# Fitting a minibinder to an antirestriction protein

How do you hold on to a patch of protein that is both oily and positively charged? This site combined leucine, proline and tyrosine with lysine and arginine, whose long hydrocarbon stems end in charged tips. A binder had to cover the carbon while leaving those charges water or a polar partner.

Our target was an antirestriction protein from Betaproteobacteria: MGEASPVPSPVHTAPGAITCSVVPGDERLKFLPRVFGRRYIQGETAVFTWMRRLCRNYKGGFWDFVDLSNGGFYLRLVRDEPLAICVSTNDYVGAMSADAASIVVSLFAINELLFDGAHELDDAYYALRDYAMQHTECREILRAID

We began with this 72-residue helical minibinder: KSKKEILLEQIEQLLEQAEKLSDDEFLKAALEITGKYGTDEEFDEILNAKNKKEIYDKLKEIYDKVKKELEQ

Computed backbone of the complex, before any changes:
Amino acid sequence: MGEASPVPSPVHTAPGAITCSVVPGDERLKFLPRVFGRRYIQGETAVFTWMRRLCRNYKGGFWDFVDLSNGGFYLRLVRDEPLAICVSTNDYVGAMSADAASIVVSLFAINELLFDGAHELDDAYYALRDYAMQHTECREILRAID
Amino acid sequence: KSKKEILLEQIEQLLEQAEKLSDDEFLKAALEITGKYGTDEEFDEILNAKNKKEIYDKLKEIYDKVKKELEQ
């Protein structure tokens, strides 16, 4: 029945895996200015607006601020239930965790700022995209943003 | 009014309110003012300040510098 996997098995913990850390409460006030720079009010607004646009039932909530070990970041809605996400531009309709949905909306928000001229966010966009690639819901995230 | 004139007015008003505001409220206002009307360097100086007194002192420095620039 089961065949023994060779040792070493396929990489289960790839070297350089991207880790995340939640910004502690006493550091929250400086997070958005740090990651978005001078555009931080616009950046925050974009994240919340994208969540409202993509998730009809979104009614607010508490958001963690998340740093990634590769220099990326995102805002994460703290919610246990899956969210129904609808992206009209590419006809995506699906359910995903609040964490995955938060990655989706953060990518849309950063991309919006990039198109508005915030080129200093190029690295942050691709760093978050790399994190999305290792996410267990990678398939849903990539379909939603494409 | 020019961005520099607005910056001076906003800094002056914020400094007058400093004792009424909590440390967090003061920092938030300083970042908003320098983000809208200041330079990248001025914004970063406020962001990297360690406490309310440093923010206050940097805002005064910015005020004095910009006032001299406008008086030319």

Every structure and every change in binding here came from computation, and none from measurement.

At the start, the binder's second and third helices faced the target. Binder L27, L31, F43 and L47 lay over a surface formed by target L29, K30, P33 and Y40, while binder D40 made a salt bridge with target R38.

## L27Q/D40E/A49P

The predicted binding outlook for L27Q/D40E/A49P was strongly negative. The variant could not be placed reliably on the target. Binder L27 had rested against target L29 and K30, D40 had paired with R38, and the backbone of A49 had hydrogen-bonded to K30. A more polar side chain, a longer acid or a constrained backbone could each have been responsible, so we kept the starting design.

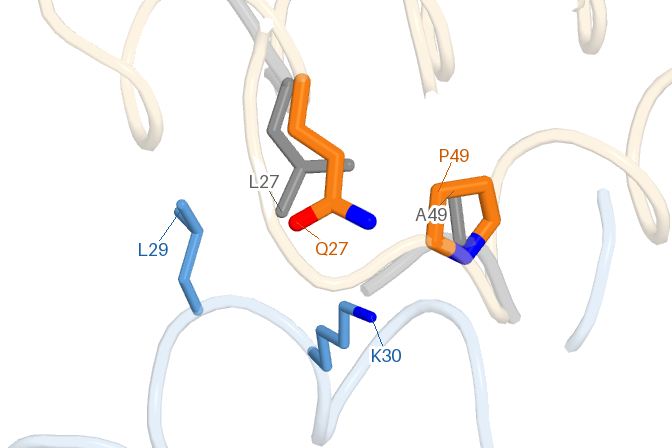
L27Q and A49P are laid onto the earlier pose near target L29 and K30, with old side chains in gray, new ones in orange and target residues in blue. In every panel, a dashed line is a polar contact in that particular model; some don't hold up in repeat predictions, and the text doesn't count them.

## F43V

Introduced into the third helix, F43V was a major setback for predicted binding. The phenylalanine had spanned target P33, G37, R38 and Y40, and with valine no dependable binding arrangement emerged. Valine is also hydrophobic, but it was presumably too short to cover that surface.

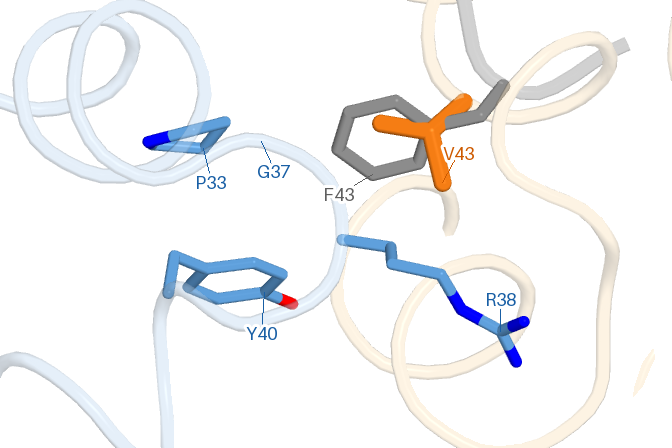
F43V is shown with target P33, G37, R38 and Y40.

## L31F

Grafting L31F onto the starting design improved its modelled grip on the target. From the second helix, leucine had reached only target P33, whereas phenylalanine also reached K30 and Y40. A broad, flat ring plausibly suited the proline, the lysine stem and the tyrosine all at once. This became the best design so far.

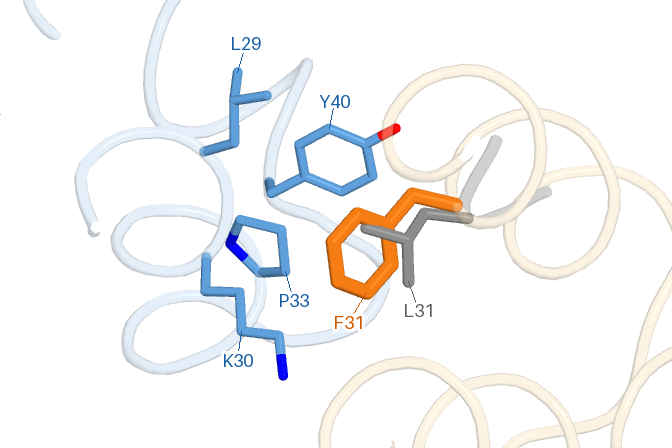
L31F is shown with target L29, K30, P33 and Y40.

## D24E/G35D/F43A

D24E/G35D/F43A seemed, in the prediction, to hurt binding. Binder D35 made a salt bridge with target R38, where glycine had offered a backbone hydrogen bond. But A43 only grazed R38, and E24 largely let go of target L29.

The whole binder shifted. Its D23, L27 and K28 picked up target L29, Y40 and I41 respectively, while L27 lost K30 and F31 lost K30 and P33. The new contacts apparently did not repay the old ones, and the swaps were dropped.

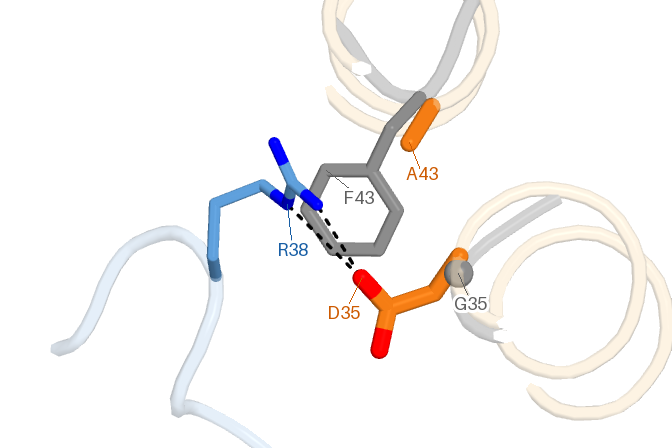
F43A and G35D appear near target R38, with the old binder laid onto the new pose.

## F31M

F31M was classed as sharply reducing predicted affinity. Methionine kept the contact with target P33 but gave up K30 and Y40. A slender, flexible chain was probably a poor substitute for the face of a ring, so F31 stayed.

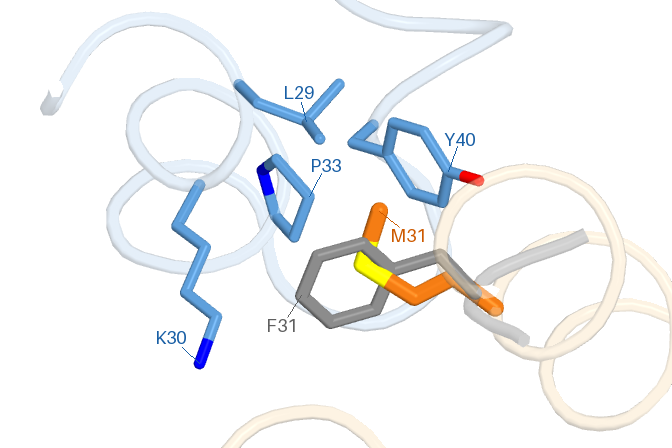
F31M is shown with target L29, K30, P33 and Y40.

## G35A

With G35A in the binder, the complex was expected to be more stable. This second-helix position kept its backbone hydrogen bond to target R38, and alanine now nestled against that arginine as well. The added methyl group may have filled a small gap, and alanine also favors a helix more than glycine does. We carried it forward with F31.

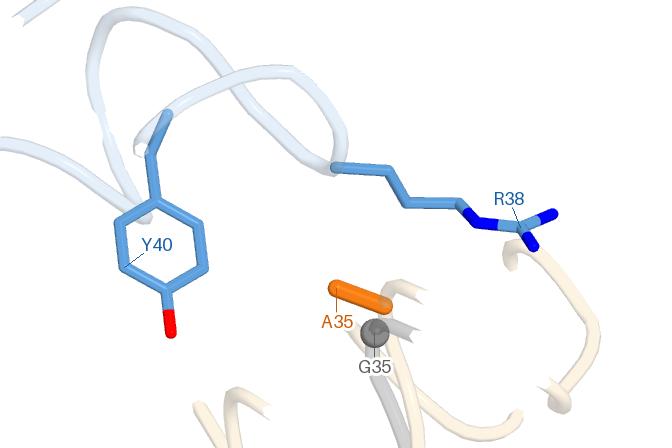
G35A is shown with target R38 and Y40.

## L47M

For L47M, the computed outlook was much poorer. Leucine, in the third helix, had lain against target K30, P33 and R34, with a backbone hydrogen bond to K30. Methionine kept all of these, so the contacts did not explain the loss. Perhaps leucine's branched shape fitted more snugly; in any case, we retained it.

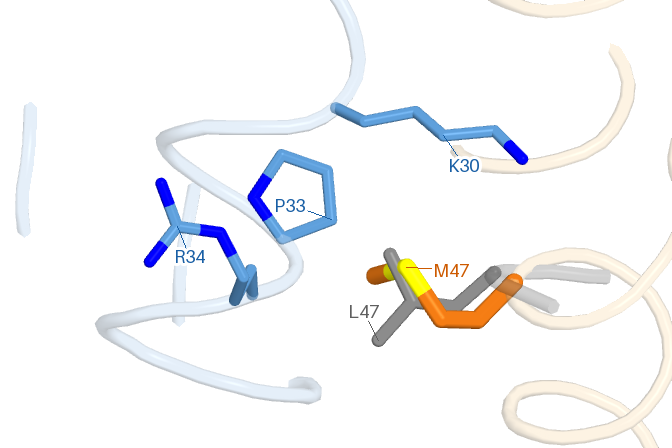
L47M is shown with target K30, P33 and R34.

## T34Q/T39D/L47Y

Introducing T34Q/T39D/L47Y set predicted binding back severely, leaving no trustworthy model of the complex. Both binder threonines had only brushed target R38, while L47 had been well seated against K30, P33 and R34. Tyrosine may have been too bulky there, although this variant could not separate its effect from the others.

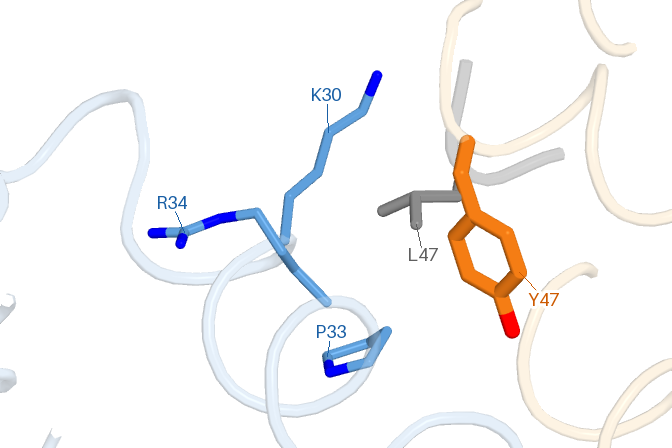
L47Y is laid onto the earlier pose beside target K30, P33 and R34.

## T39D/F43Q/L47Q

Grafted onto the best design so far, T39D/F43Q/L47Q greatly loosened its predicted grip. Where the binder sat became uncertain. F43 and L47 had both covered target P33, and polar amides would likely be poor partners for that nonpolar ring. Any attraction between binder D39 and nearby target R38 did not rescue the combination.

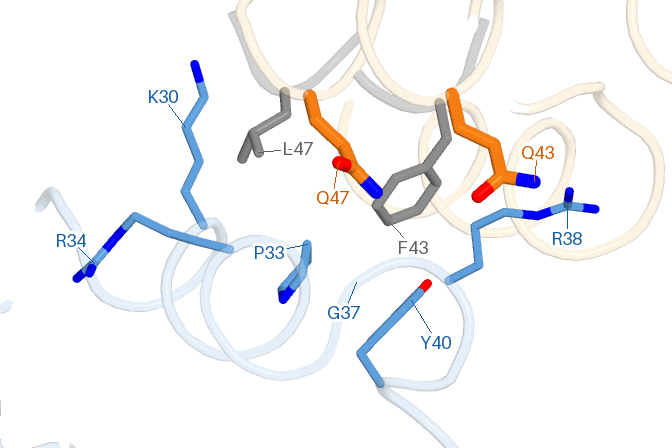
L47Q and F43Q are laid onto the earlier pose with target K30, P33, R34, G37, R38 and Y40.

## F31G

F31G appeared to hurt modelled binding badly. Glycine removed the side chain that had bridged target K30, P33 and Y40, and no convincing placement remained. Lost packing and a floppier second helix could both have contributed.

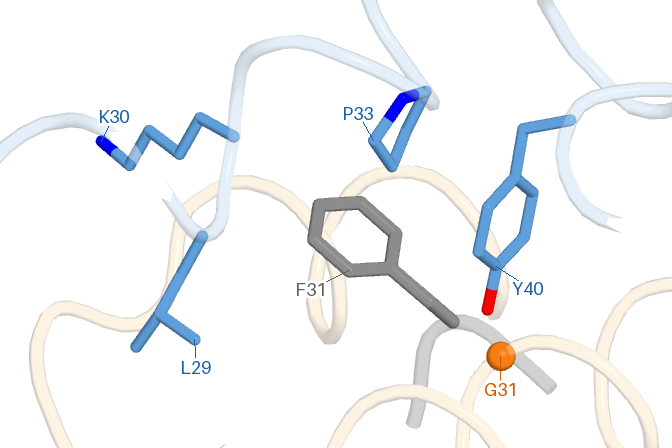
F31G is shown with target L29, K30, P33 and Y40.

## F31M/T39V/I46Q

The prediction classed F31M/T39V/I46Q as strongly affinity-reducing. The binder had no reliable seat on the target. Its T39 and I46 had made only glancing contact with target R38 and K30 respectively, whereas F31 had been central. F31M had already been costly alone, which made it a likely contributor without clearing the other swaps.

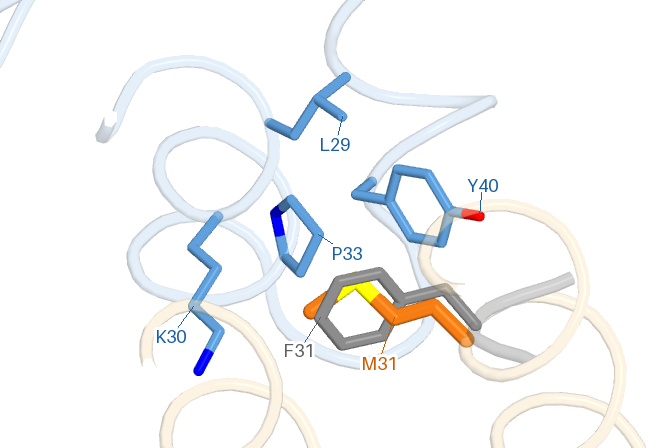
F31M is laid onto the earlier pose with target L29, K30, P33 and Y40.

## K1Q/D23P/K58A

Once the binder acquired K1Q/D23P/K58A, the complex was predicted to be more stable. None of these positions touched the target steadily, before or after, though binder A35 gained contact with target Y40. The effect was presumably indirect. Proline might have steadied the start of the second helix, or removing lysines might have eased repulsion from this basic site. No single swap could claim the credit, and together they gave the best design so far.

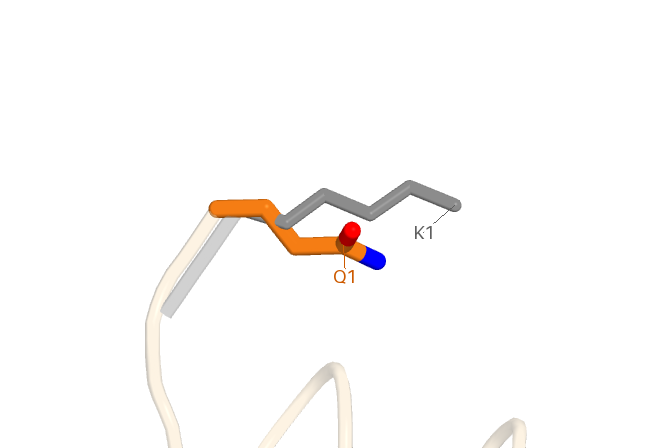
K1Q is shown in close-up, with no target residue near enough to be drawn.

## E32K/K36A/F43V

E32K/K36A/F43V had a very unfavorable predicted outlook for binding. No credible arrangement of the partners was found. Binder E32 had formed a backbone hydrogen bond with target Y40, and K36 had skimmed R38. The lysine at 32 brought positive charge toward a basic site, but F43V had been very damaging alone and might have accounted for the result.

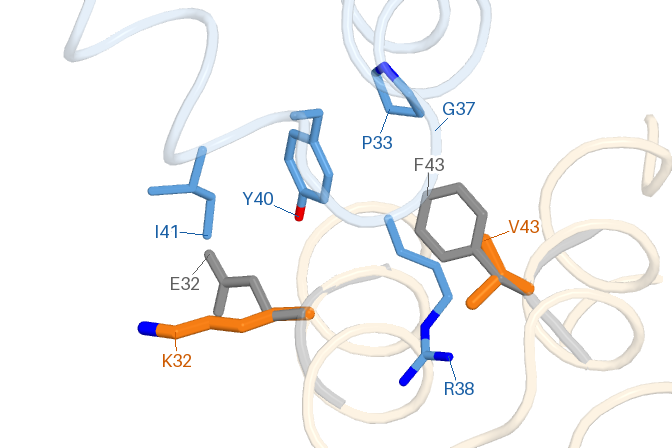
F43V and E32K are laid onto the earlier pose with target P33, G37, R38, Y40 and I41.

## D40Y

Introduced alone, D40Y was a setback for computed binding. The binder's aspartate had both leaned against target R38 and formed a salt bridge with it, while the new tyrosine hardly reached it. Binder A35 also lost its contact with the target's Y40. Aromatic rings can stack with arginine, but here charge pairing seemed more useful, so D40 stayed.

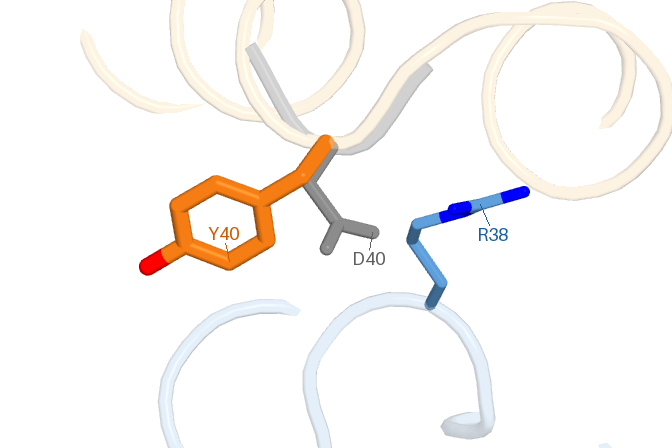
D40Y is shown with target R38.

## F31L

Putting F31L into the best design so far loosened its modelled hold. Leucine again touched only target P33, losing K30 and Y40, and binder A35 lost target Y40 too. This supported the idea that the ring's breadth mattered. Leucine cost less than methionine had in an earlier background, a difference their matching contacts did not explain.

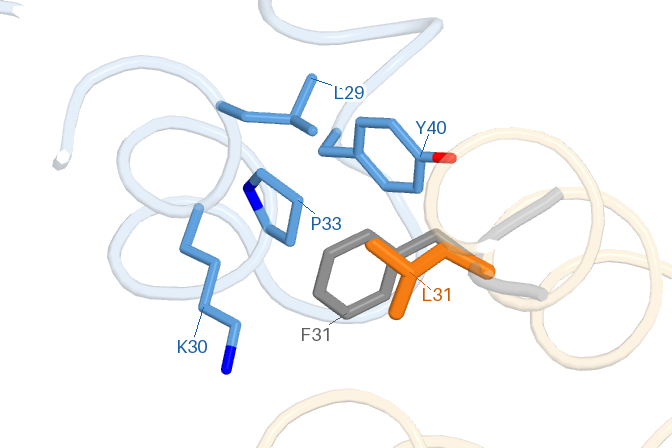
F31L is shown with target L29, K30, P33 and Y40.

## F31I/F43L/L47Q

F31I/F43L/L47Q looked, by prediction, highly damaging to binding. The complex could not be modelled with any assurance. All of the replaced residues had met target P33, so trading the rings for smaller aliphatic side chains and the leucine for an amide probably dismantled the hydrophobic cover around it.

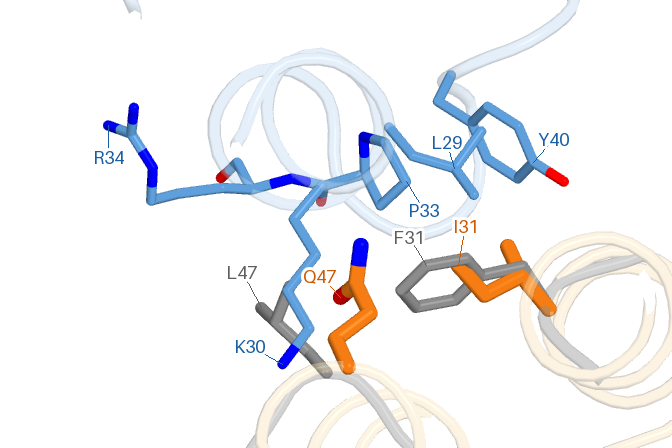
L47Q and F31I are laid onto the earlier pose with target L29, K30, P33, R34 and Y40.

## What this target wanted from a binder

The best design overall carried K1Q/D23P/L31F/G35A/K58A. It was predicted to bind far better than the start, with a confidently modelled interface.

Its sequence was: QSKKEILLEQIEQLLEQAEKLSPDEFLKAAFEITAKYGTDEEFDEILNAKNKKEIYDALKEIYDKVKKELEQ

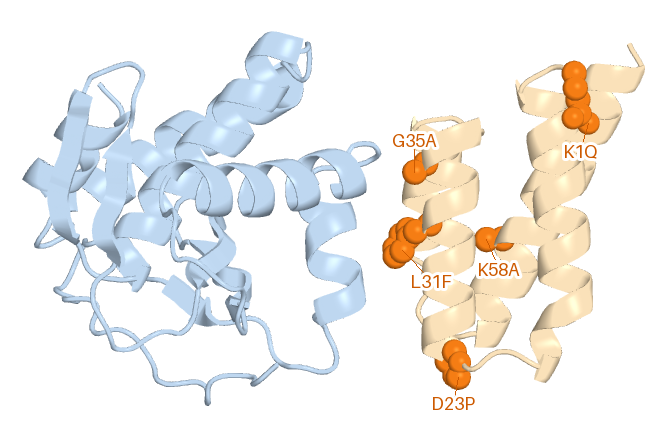
The whole final complex shows the target in pale blue, the binder in pale orange and the side chains that differ from the start as orange spheres.

The predictions favored a hydrophobic cluster around target P33: phenylalanine at binder 31, extending to target K30 and Y40; phenylalanine at 43, extending to G37, R38 and Y40; and leucine at 47, against K30 and R34. Binder L27 covered target L29 and K30 beside them, though it was never tested alone.

Around target R38, they favored a small alanine at binder 35 and a negatively charged aspartate at 40. Backbone hydrogen bonds from binder 35 and 38 to that arginine, from 32 to target Y40, and from 47 and 49 to target K30 completed the fit.

They argued against shrinking either phenylalanine, putting methionine at 31 or 47, or giving up the salt bridge for a tyrosine. Combinations that put polar residues into the cluster also fared poorly. Being hydrophobic was not enough: the predictions favored side chains of the right shape around the proline, with an acid beside the arginine.